# Antibody Fv variants against prefoldin subunit beta

The target was prefoldin subunit beta from Candidatus Bathyarchaeota.

Target sequence (residues cited without a prefix): MAIEGCFVGEKVELPADFQEQLARLQQLQQTLQMIVAQKQQIEIELADMDKALEELGKLPEDAQVYKSVGAVLVRKDKASVIQDLTERKELLNVRMSVLSRQEERTREKLKEIQQQVQDRLRQLQPQPAGG

Starting Fv (heavy chain H: and light chain L:, each numbered sequentially): VH: QVQLVQSGAEVKKPGSSVKVSCKASGYSDLPVYISWVRQAPGQGLEYLGIINLDNGETNYNEKFKGRVTITADKSTSTAYMELSSLRSEDTAVYYCARSFSLDYGIPVAFSVWGQGTMVTVSS VL: DVVMTQSPLSLPVTLGQPASISCRSSQSLDNEYGPIPLYWFQQRPGQSPRRLIYEVSHLSSGVPDRFSGSGSGTDFTLKISRVEAEDVGVYYCMQAVETPLTFGQGTKLEIK

All structures and binding effects were computed rather than measured, and may be mistaken.

## 1. L:Y54R

The predicted binding verdict on L:Y54R was about steady. The framework tyrosine had rested against E90 and V94. Arginine kept only the V94 contact, while H:D103 newly met R95. The positive charge formed no salt bridge with E90, and the starting Fv remained the working design.

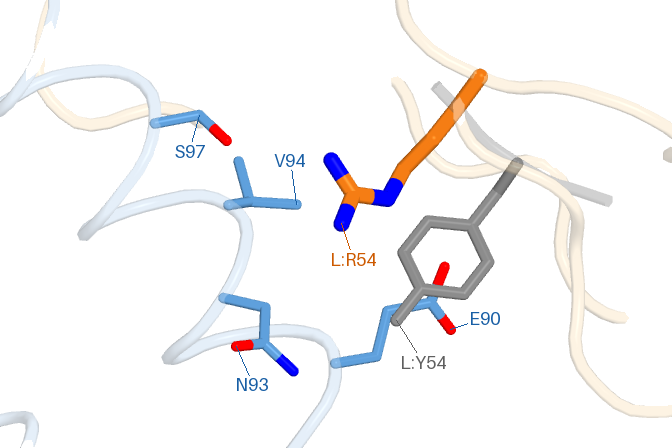
L:Y54R is shown with the old side chain in gray, the new one in orange, and target residues E90, N93, V94 and S97 in blue. Here and below, any dashes link polar atoms that lie close in one sampled model; the text goes by what most predictions agree on, which may be fewer bonds.

## 2. H:S28K

When it came to H:S28K, modelled binding got worse. This CDR-H1 serine had only grazed D84 and E87. Lysine might seem a natural partner for those acids, but the variant could not be placed reliably on the target, so no contacts explained the decline. The mutation was dropped.

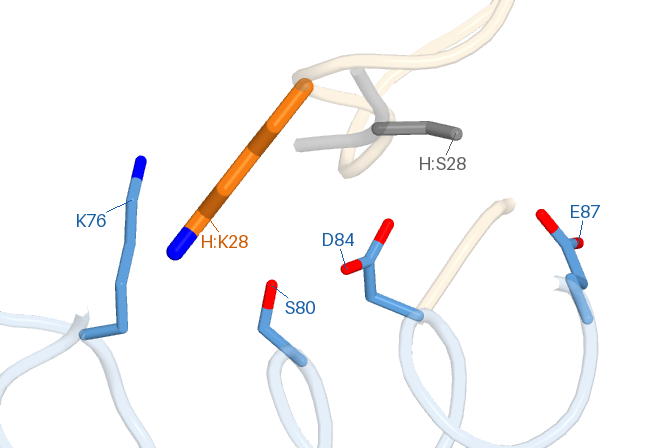
H:S28K is laid onto the earlier design's pose, beside target K76, S80, D84 and E87.

## 3. L:Y54K

When L:Y54K was introduced into the working design, predicted binding declined. Tyrosine had lain against E90 and V94, whereas the lysine variant had no dependable placement. Because arginine had been tolerated here, positive charge alone was an unlikely cause. Perhaps arginine's flat guanidinium group stood in for the ring better than lysine's amine did. Tyrosine stayed.

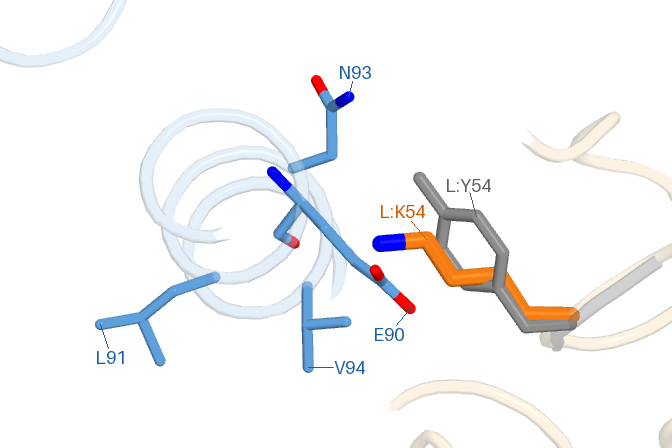
L:Y54K is laid onto the earlier design's pose, beside target E90, L91, N93 and V94.

## 4. H:R98M, H:F100K and L:G34D

Relative to the working design, H:R98M, H:F100K and L:G34D together made the Fv a poorer predicted binder. In CDR-H3, H:R98 had formed a salt bridge with E87, and H:F100 had covered E87, E90 and L91. In CDR-L1, L:G34 had made a backbone hydrogen bond to R101.

The variant's position on the target was uncertain. Methionine could not have kept the salt bridge, which was a plausible cost, but the mutations were not separated. None was retained.

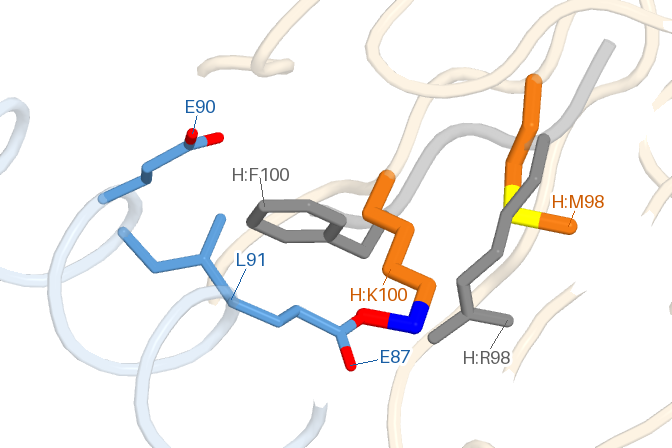
H:F100K and H:R98M appear with target E87, E90 and L91.

## 5. H:F100V

For H:F100V, the computed verdict was greatly improved binding. Phenylalanine had touched E87, E90 and L91, while valine touched only E87. Elsewhere, H:S111 gained a hydrogen bond to E87, L:I36 settled against R101, and L:E55 formed a salt bridge with R101, although L:E32 lost its bridge to R105.

The smaller hydrophobic side chain may have let both chains sit more favorably along the helical surface, outweighing the loss of local contact. This became the working design.

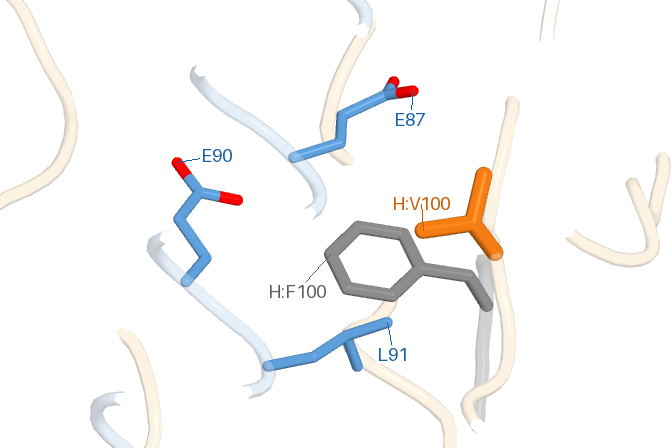
H:F100V appears with target E87, E90 and L91.

## 6. H:V108I, L:E32D and L:P35D

With H:V108I, L:E32D and L:P35D, expected binding stayed about where it was. In CDR-H3, isoleucine kept valine's contacts with E90 and L91 and also reached V94, while H:R98 gained packing against E87. In CDR-L1, L:D32 retained the backbone hydrogen bond to R105 but lost the packing there, and L:D35 only skimmed V94 and V98, where proline had rested. Gains and losses may have cancelled. The set was not kept.

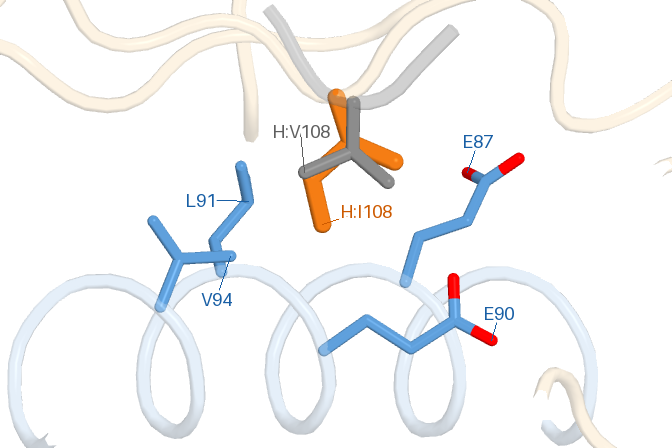
H:V108I is shown beside target E87, E90, L91 and V94.

## 7. H:D29W, L:Y54P and L:S60H

Once H:D29W, L:Y54P and L:S60H entered the working design, predicted binding declined sharply. In CDR-H1, H:D29 had formed a salt bridge with K67 and a backbone hydrogen bond to D84, despite their shared negative charge. L:Y54 had contacted E90 and V94 and hydrogen-bonded to N93, while L:S60 in CDR-L2 had scarcely reached E90.

No trustworthy pose emerged. Tryptophan removed a charge that complemented K67, and proline removed the aromatic ring and hydroxyl while restricting the backbone. Either could have hurt, and a histidine effect was not excluded. All were discarded.

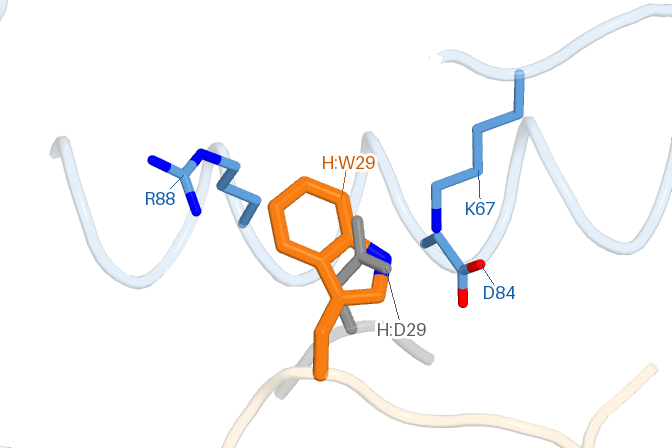
H:D29W is shown beside target K67, D84 and R88.

## 8. H:L102D

Compared with the working design, H:L102D gave a far poorer predicted binder. The CDR-H3 leucine had leaned on L91. With aspartate, the Fv shifted and this position met V98 instead. H:V2 left Q83, and H:D29 lost its salt bridge with K67 as well as its unfavorable closeness to D84. Replacing a hydrophobic partner of L91 with a charge apparently unsettled the binding mode in this background. Leucine was kept.

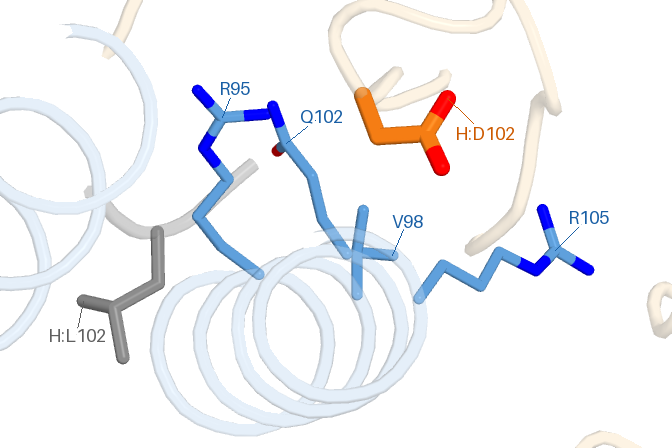
H:L102D is shown with the old binder laid onto the new pose, near target R95, V98, Q102 and R105.

## 9. L:E32D

The modelled verdict on L:E32D alone was essentially unchanged binding. Glutamate had lain against R105 and made a backbone hydrogen bond to it. The shorter aspartate stayed in contact but exchanged that bond for a salt bridge, seemingly an even trade. The working design stood.

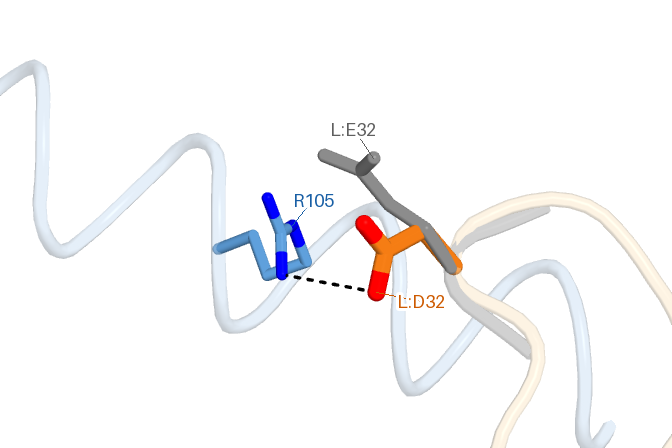
L:E32D appears with target R105.

## 10. H:P107F

As for H:P107F, predicted binding got better. Both proline and phenylalanine only brushed L91, so direct contact offered little explanation. However, neighboring H:I106 now pressed against L91, and H:R98 against E87. Replacing the constrained proline may have let CDR-H3 present its other side chains more effectively. The mutation joined H:F100V in the working design.

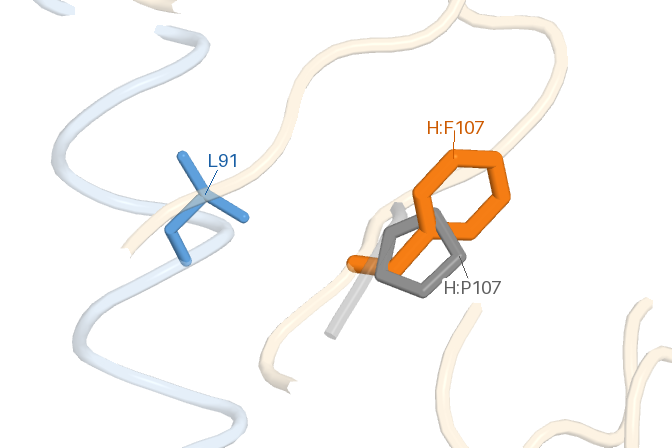
H:P107F appears with target L91.

## 11. H:V112Y

When H:V112Y was added to the working design, computed binding held about steady. Valine, at the end of CDR-H3, had hardly reached Q83, whereas tyrosine lay against both Q83 and E87. The extra contact with these polar residues seemed to be worth little, and the mutation was left out.

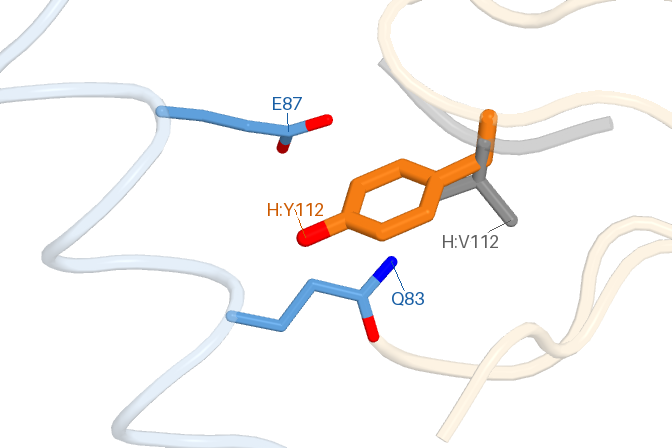
H:V112Y is shown beside target Q83 and E87.

## 12. H:V112I, L:P35T and L:E55R

Against the working design, H:V112I, L:P35T and L:E55R produced a poorer predicted binder. Isoleucine made fuller contact with Q83, and threonine kept proline's contact with V94 but not V98. In CDR-L2, L:R55 still touched V94, but a hydrogen bond to S97 replaced glutamate's salt bridge with R101.

L:G34 and L:I36 also lost their hold on R101, and L:Y54 lost its hydrogen bond to N93, although H:Y27 gained contact with V69 and L:Y33 with V98. Reversing the charge near R101 was a plausible cause, but was not tested alone. The set was dropped.

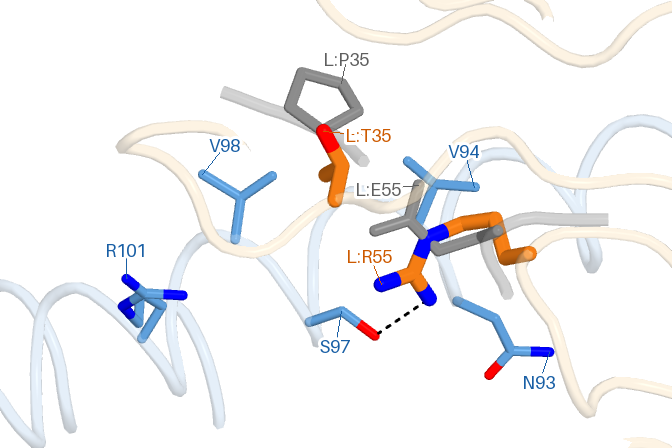
L:E55R and L:P35T appear with target N93, V94, S97, V98 and R101.

## 13. L:G34W

The predicted verdict for L:G34W was little change in binding. Tryptophan preserved glycine's backbone hydrogen bond to R101 and added contact with V98. L:P35 and L:E55 traded V94 for S97, H:S111 gained packing against E87, and L:I36 left R101. The bulky ring appeared to redistribute contacts without a net benefit, and glycine stayed.

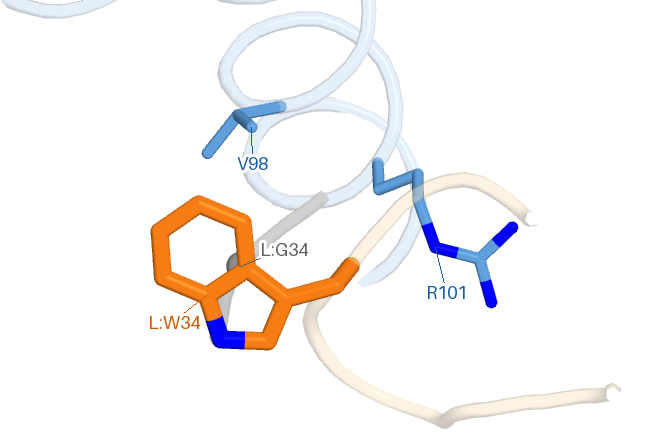
L:G34W is shown beside target V98 and R101.

## 14. H:L102D, L:D30E and L:P35A

When it came to H:L102D, L:D30E and L:P35A together, modelled binding got better. L:D30 in CDR-L1 had made no lasting target contact, but the longer glutamate reached R105 and formed a salt bridge. Alanine only grazed V94 and V98, where proline had sat snugly. H:D102 stayed against L91, as leucine had.

H:L102D alone had been strongly unfavorable in design 8, so its effect evidently depended on context. The new salt bridge, a more flexible CDR-L1 or the previously adopted H:P107F might have helped hold the pose, but no single mutation could be credited. All three entered the working design.

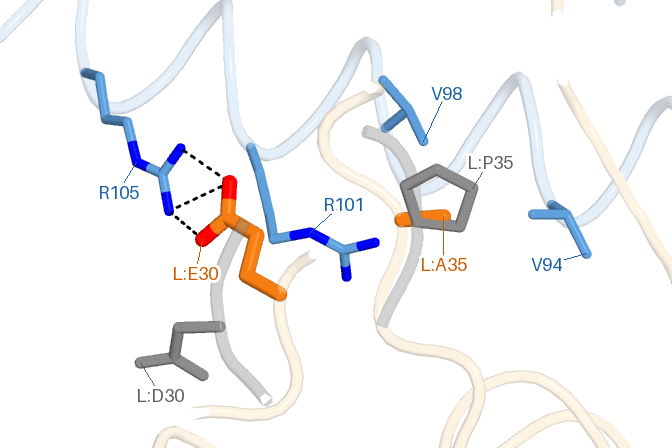
L:P35A and L:D30E appear with target V94, V98, R101 and R105.

## 15. H:S28P

With H:S28P introduced into the working design, predicted binding held roughly steady. Serine had only skimmed D84 and E87. Proline rested against D84, but neighboring H:Y27 lost contact with K76, possibly offsetting the gain. Serine was retained.

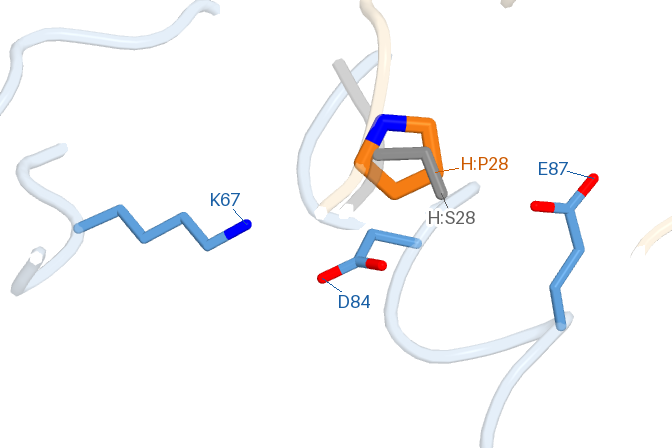
H:S28P is shown beside target K67, D84 and E87.

## Final design and target preferences

Design 14 ranked best overall and was predicted to bind far better than the start, with a confidently modelled interface. It carried H:F100V, H:L102D, H:P107F, L:D30E and L:P35A.

Final Fv: VH: QVQLVQSGAEVKKPGSSVKVSCKASGYSDLPVYISWVRQAPGQGLEYLGIINLDNGETNYNEKFKGRVTITADKSTSTAYMELSSLRSEDTAVYYCARSVSDDYGIFVAFSVWGQGTMVTVSS VL: DVVMTQSPLSLPVTLGQPASISCRSSQSLENEYGAIPLYWFQQRPGQSPRRLIYEVSHLSSGVPDRFSGSGSGTDFTLKISRVEAEDVGVYYCMQAVETPLTFGQGTKLEIK

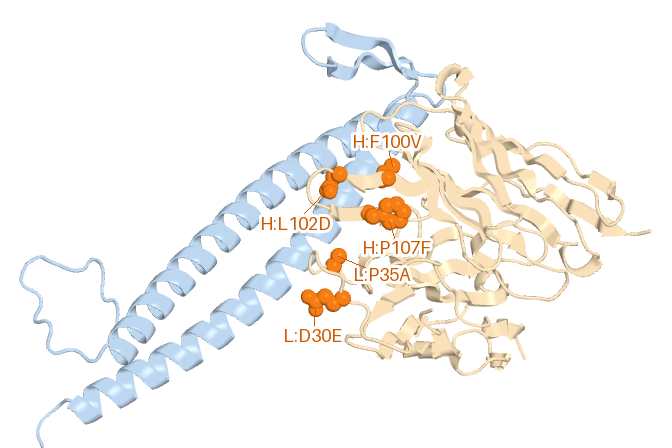
The whole final complex is shown with the target in pale blue, the binder in pale orange, and side chains that differ from the start as orange spheres.

The predictions favored hydrophobic contact around L91 and V94, supplied by H:L30, H:V100, H:I106 and H:V108. The clearest single gain came from valine in place of phenylalanine at H:100. Phenylalanine in place of proline at H:107 also helped, probably through the shape of the loop.

Around that patch, the favored design matched the target's charges. Acidic H:D29 paired with K67 and R88, L:E55 with R101, and L:E30 with R105, while basic H:R98 and L:R51 paired with E87 and E90, respectively. Hydrogen bonds linked H:S111 to E87, L:Y54 to N93, L:H58 to S97, and the L:G34 backbone to R101. Many of these roles rested on modelled contacts alone.

The predictions disfavored lysine at H:28 or L:54, as well as combinations that removed the charge pairing of H:D29, H:R98 or L:E55. Aspartate at H:102 was risky without its accompanying mutations. Extra bulk at H:112 or L:34 brought no clear predicted benefit, suggesting that fit along the helical face and complementary charge mattered more than added contact.